The binder covered a surface of Ubiquitin-related modifier 1 homolog, from Obtectomera, made up of hydrophobic strand residues, a helical stretch bearing both acidic and nonpolar side chains, a glycine-rich loop and the C-terminal tail. All structures and binding outcomes described here came from computation, and none was measured in an experiment.

Target sequence: MAGPLNLHLHFGGGAELLFDKIKKREIELPALKKYLPDSSNDKWTIRELLLWIKDNLLREREELFLQGDSVRPGILVLINDADWELYGELEYELQNNDTIMFISTLHGG

Starting binder sequence: NKFTKEEIRNMSPQEKMEFLLYKLMKMIYQVERDLEEAGGKDPELIEILEDLEEYYYEVMRDYERKFGVSFEDIYRRVMRKFFQ

Here is the predicted structure of the unmutated complex.
Amino acid sequence: MAGPLNLHLHFGGGAELLFDKIKKREIELPALKKYLPDSSNDKWTIRELLLWIKDNLLREREELFLQGDSVRPGILVLINDADWELYGELEYELQNNDTIMFISTLHGG
Amino acid sequence: NKFTKEEIRNMSPQEKMEFLLYKLMKMIYQVERDLEEAGGKDPELIEILEDLEEYYYEVMRDYERKFGVSFEDIYRRVMRKFFQ
């Protein structure tokens, strides 16, 4: 697993308001997971992506997006246009060029 | 929600699209209720509703194209399967 992981992040249904109104972002996760000490697994999961999003993209009102170690209830998470329930939710191992979409009914707060 | 992990895992491509449509319909329904409670004029809720509906119809068009089923029949399938 030598190279960095390139992902497409899409936000809809108002979720983009938490991300500077940007609906589509391209991000690069480092191959070395130095932001997640004590990890013996060199593969990125959705759980670890959410931590990365919290630390790198969210600046305020993170409780409208996250709850505990997951997304807030009611947020739809899609992995390549399929509901993440089909692929193991937080434990899904990200693949290069995956598209991860977050759809929310956020109305501000 | 109402489905076991095994049932979800065993969904056909057509059923996976129906499952997505079901979840989008629930979100749209909730935003419509929130908009009604806000007096029907909240610009953020209107924009959210339009965004959700746009994606919903893209999925409906993709379903129709892939399986040859009209929007009306797709809607009835989802309603029967998920909303009884």

The starting design was a helical minibinder of 84 residues. Its first helix lay against target Glu85 and Leu86. Its second ran from target Leu86 and Asp83 across Leu76, Leu78 and Ile103 to Thr105 and His107 in the tail, and its third covered target Gly13 and part of the same hydrophobic patch. This design was the first incumbent, the running best against which each mutant was compared.

The L24M mutation, in helix 2, left predicted affinity about the same. Leucine had only grazed target Leu76 and Ile103, and the more flexible methionine did likewise. Binder Phe19 picked up a contact with target Glu85, to no evident benefit, and the starting design remained the incumbent.

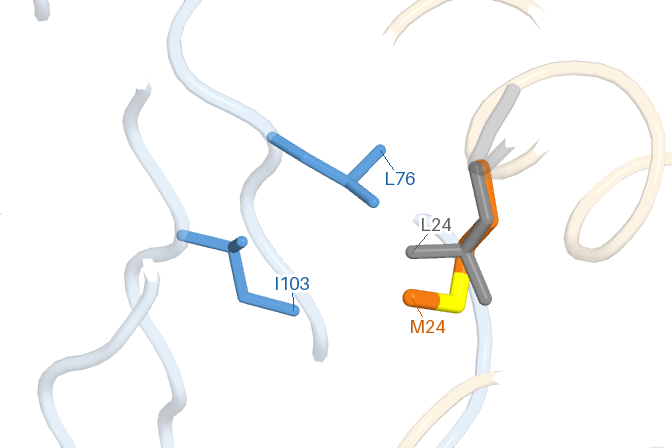
L24M beside target Leu76 and Ile103, with the old side chain in gray, the new one in orange and target residues in blue. In every panel, a dashed line is a polar contact in that particular model; only those that persist from model to model count as bonds in the text.

E44K, in helix 3, made no appreciable difference to the modelled interaction. Binder Glu44 had no lasting partner on the target, and lysine merely brushed target Gly108 and Gly109, which have no side chains to pair with. A salt bridge from binder Lys5 to target Glu89 also disappeared. The mutation was not kept.

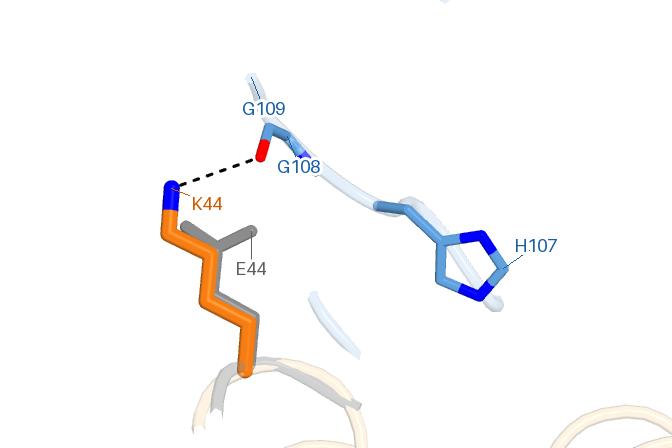
E44K near target His107, Gly108 and Gly109.

I8L, in helix 1, was predicted to improve binding. Both isomers rested against target Glu85 and Leu86, but with leucine, binder Asn1 gained a hydrogen bond to target Glu85 and binder Phe19 also met that glutamate, while the salt bridge from binder Lys5 was lost. Moving the side-chain branch away from the backbone may have let this end of the binder settle more comfortably. The mutant became the incumbent.

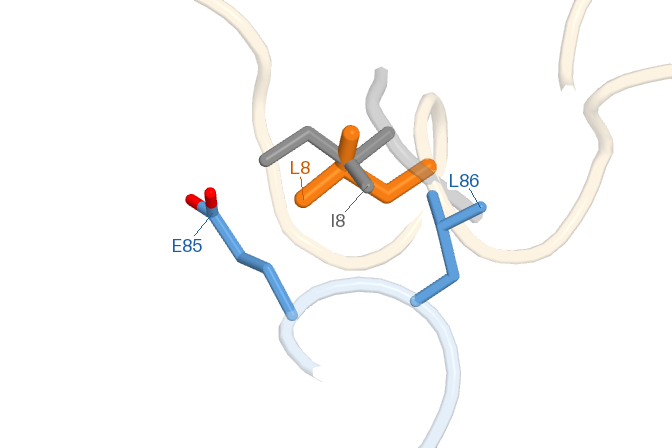
I8L with target Glu85 and Leu86.

With Y55I, in helix 3, predicted affinity was lower. Isoleucine retained the tyrosine's contacts with target Met101 and Ile103, although elsewhere binder Lys16 lost a hydrogen bond to target Tyr87. A short, branched side chain probably covered these strand residues less well than a broad aromatic ring. The binder kept Tyr55.

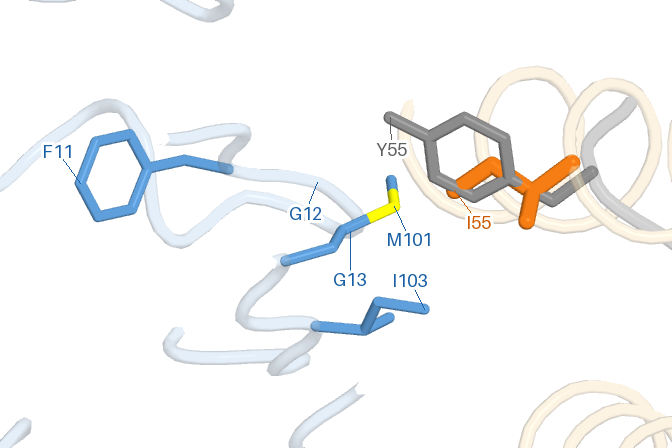
Y55I among target Phe11, Gly12, Gly13, Met101 and Ile103.

The R65E mutant was predicted to bind about as well as the incumbent. Neither arginine nor glutamate engaged the target steadily from this part of helix 3, which may be why reversing the charge mattered so little. Binder Leu52 gained a contact with target Gly13, and binder Asn1 lost its hydrogen bond. The incumbent stood.

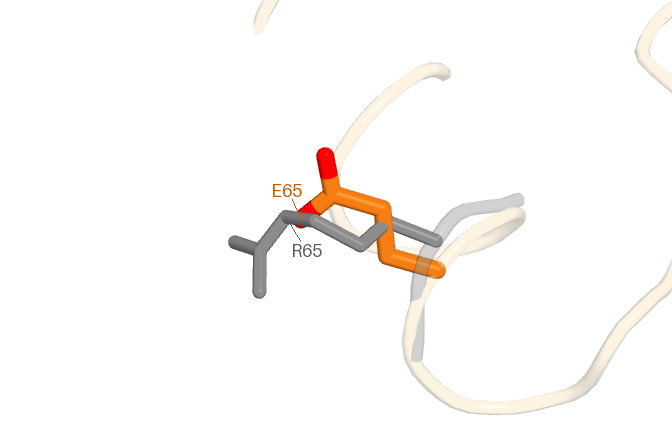
R65E, with no target residue near enough to be drawn.

K16Q, in helix 2, left the modelled interaction essentially unchanged. Lysine had leaned on target Leu86 and hydrogen-bonded to target Tyr87, whereas glutamine preserved only the Leu86 contact. The bond from binder Asn1 went as well. This suggested that neither hydrogen bond, nor the positive charge, was essential, but the mutant offered no gain and was set aside.

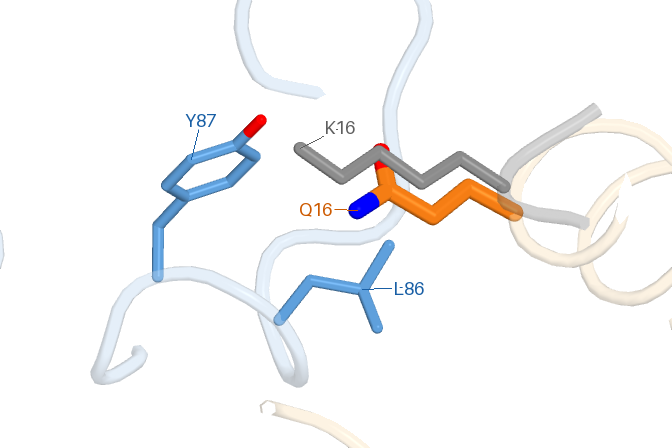
K16Q next to target Leu86 and Tyr87.

M11Q, in the loop after helix 1, was predicted to impair binding. Methionine and glutamine each made only glancing contact with target Leu86. Binder Asn1 again lost its hydrogen bond, but that had also happened in neutral mutants, so the contacts did not explain the decline. A polar amide may simply have been a poorer neighbor for leucine. The mutation was dropped.

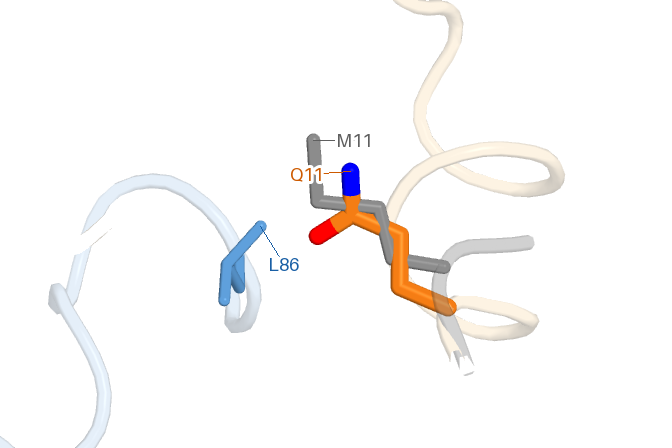
M11Q and target Leu86.

With M11F, the modelled interaction became much stronger. Where methionine had only skimmed target Leu86, phenylalanine sat firmly against it, and no other contact changed. Taken with the glutamine result, this suggested that the position rewarded a hydrophobic group broad enough to cover the leucine. The mutant, carrying I8L and M11F, became the incumbent.

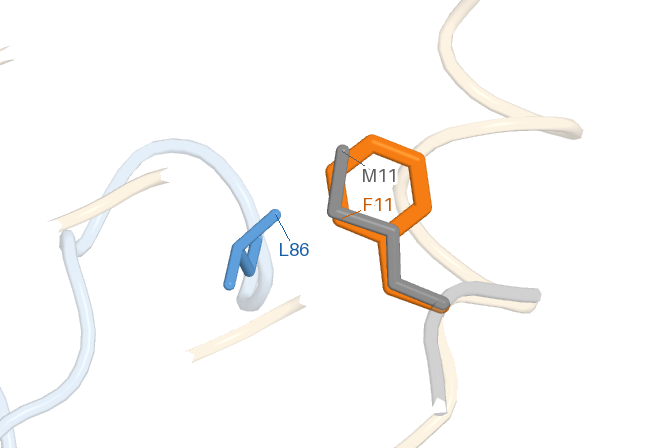
M11F and target Leu86.

Y55G lowered predicted affinity. In this incumbent, binder Tyr55 lay across target Leu78, Met101 and Ile103 and hydrogen-bonded to target Asp81, and glycine kept none of these contacts. Others shifted, with binder Leu45 and Ile48 meeting target His107 while Ile48 left target Gly13. The missing ring was the likely cause, perhaps compounded by glycine's tendency to loosen a helix, and tyrosine was retained.

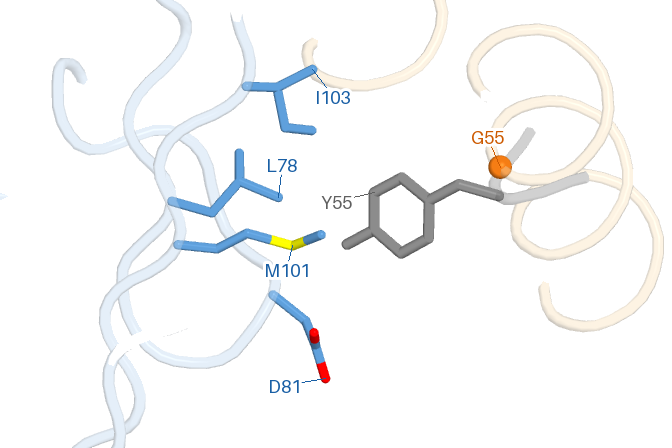
Y55G with target Leu78, Asp81, Met101 and Ile103.

F19S, in helix 2, was predicted to impair binding severely. The phenylalanine ring had spanned target Asp83, Glu85 and Leu86, while serine held no stable contact at all. Binder Glu47 also came close to the similarly charged target Glu16. Most of the damage plausibly came from uncovering Leu86 and the carbon portions of the acidic side chains beside it. The binder kept Phe19.

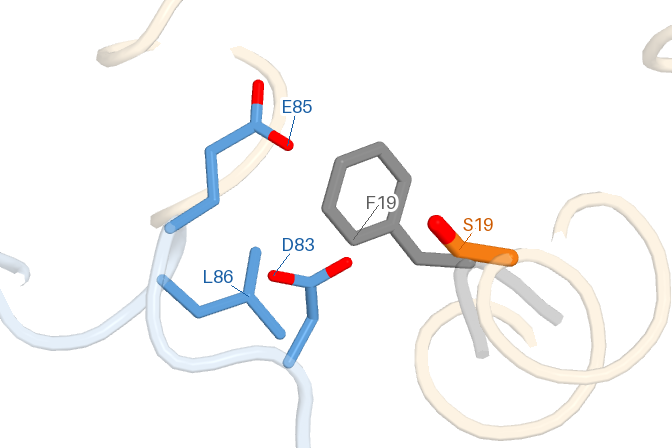
F19S beside target Asp83, Glu85 and Leu86.

For L52W, in helix 3, predicted affinity was far lower. Leucine had lightly touched target Ile103 and Thr105, whereas tryptophan pressed against target Leu76 and Ile103, and binder Asn1 lost its hydrogen bond. The contacts alone did not account for so large a fall. The bulky indole may have crowded the space between the helix and the target's strands. The mutant was discarded.

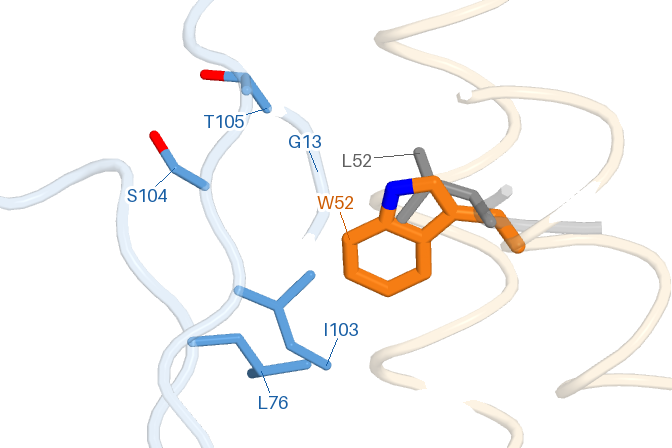
L52W amid target Gly13, Leu76, Ile103, Ser104 and Thr105.

V31Q, in helix 2, had no clear effect on predicted binding. Glutamine lay against target Thr105 just as valine had, and nothing changed elsewhere. Threonine offers both a methyl and a hydroxyl group, which may explain why it accepted either neighbor. The incumbent kept its valine.

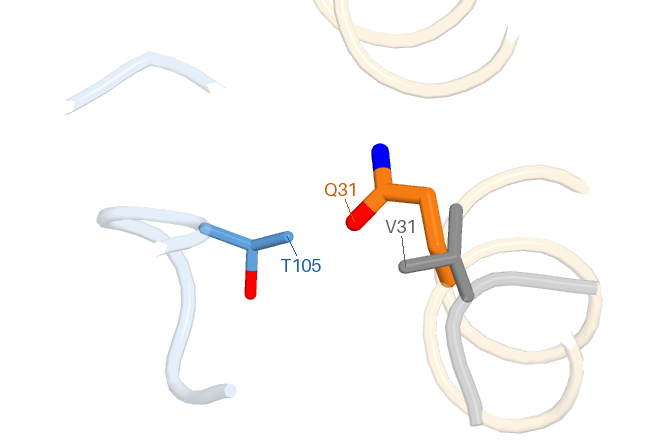
V31Q next to target Thr105.

The modelled interaction grew weaker with L24V. Leucine had been in marginal contact with target Leu76 and Ile103, and valine just reached Leu76 alone. Binder Tyr55 lost its hydrogen bond to target Asp81, and new contacts from binder Met27 to target Ser104 and from binder Asp34 to target His107 did not compensate. Since methionine had been tolerated here, valine was perhaps too short or less suited to the helix. Leucine stayed.

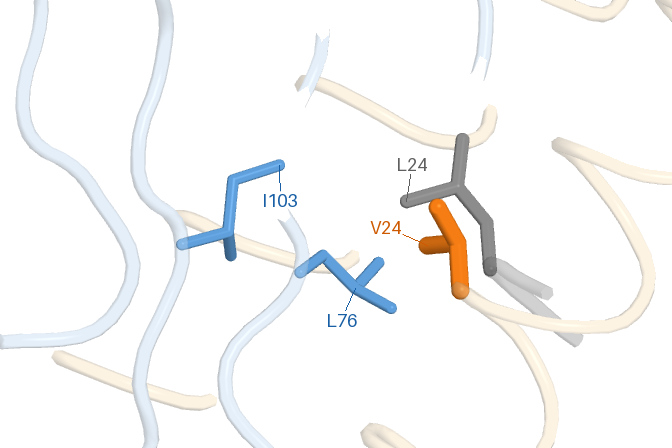
L24V with target Leu76 and Ile103.

K23I, in helix 2, sharply lowered predicted affinity. Binder Lys23 had rested on target Leu76 and Asp83 and formed salt bridges with target Asp83 and Glu85. The isoleucine mutant could not be placed reliably on the target, so its contacts could not be read. The likeliest explanation was that the acidic pair needed a positive partner once the binder covered it. Lysine was retained.

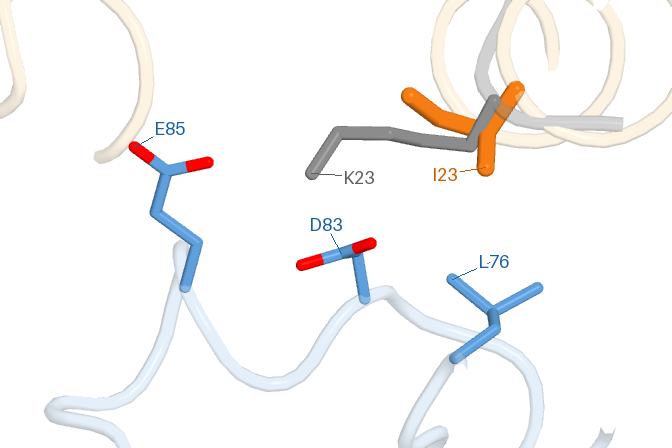
Binder mutation K23I with target Leu76, Asp83 and Glu85.

L52I was predicted to improve binding. In place of leucine's faint contacts with target Ile103 and Thr105, isoleucine nestled against target Gly13. Glycine leaves its backbone open to close approach, and a side chain of the same volume but different branching apparently fitted there without the crowding suspected for tryptophan. The mutant became the incumbent, adding L52I to I8L and M11F.

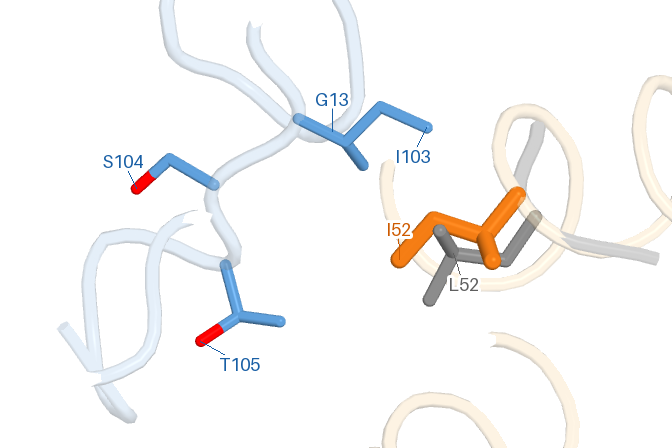
L52I among target Gly13, Ile103, Ser104 and Thr105.

With I48Q, in helix 3, predicted affinity held about level. Isoleucine had contacted target Gly13, Thr105 and Leu106, and glutamine kept the first two while exchanging Leu106 for Gly14. Exposed backbone in these loops may have made a polar side chain as acceptable as a hydrophobic one. The mutation was not carried forward.

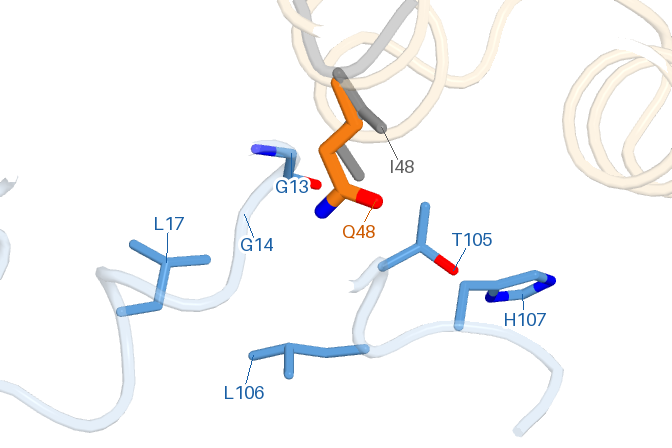
I48Q near target Gly13, Gly14, Thr105 and Leu106.

The best design overall therefore carried I8L, M11F and L52I. Its predicted affinity was far higher than that of the starting design, and its interface was modelled with confidence.

Final binder sequence: NKFTKEELRNFSPQEKMEFLLYKLMKMIYQVERDLEEAGGKDPELIEILEDIEEYYYEVMRDYERKFGVSFEDIYRRVMRKFFQ

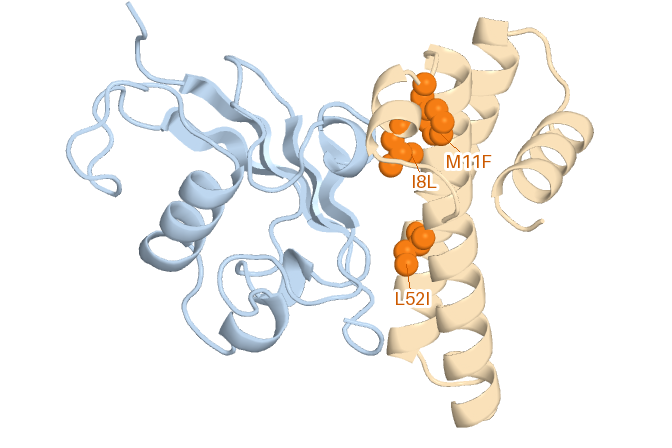
The whole final complex, with the target in pale blue, the binder in pale orange and the side chains changed by I8L, M11F and L52I as orange spheres.

On this target, the predictions favored a binder that surrounded target Leu86 with hydrophobic side chains: leucine at binder position 8 and phenylalanine at positions 11 and 19. Next to that cluster, they favored a long, positively charged residue, binder Lys23, paired with target Asp83 and Glu85. Over the target's strands and glycine-rich loop, they preferred an aromatic tyrosine at binder position 55, a compact isoleucine at 52, and leucine or methionine at 24. Binder Leu20, Met27, Leu45 and Asp51 also sat in the interface, the last forming a salt bridge with target Lys23, but their preferences went untested. Binder positions 16, 31 and 48 tolerated glutamine, and 44 and 65 tolerated charge reversal.

The changes to avoid in the binder, according to the predictions, were polar replacements at 11 or 19, a hydrophobic substitute for the lysine at 23, shorter side chains at 24 or 55, and a bulky ring at 52, where fuller contact with the target came with much weaker modelled binding.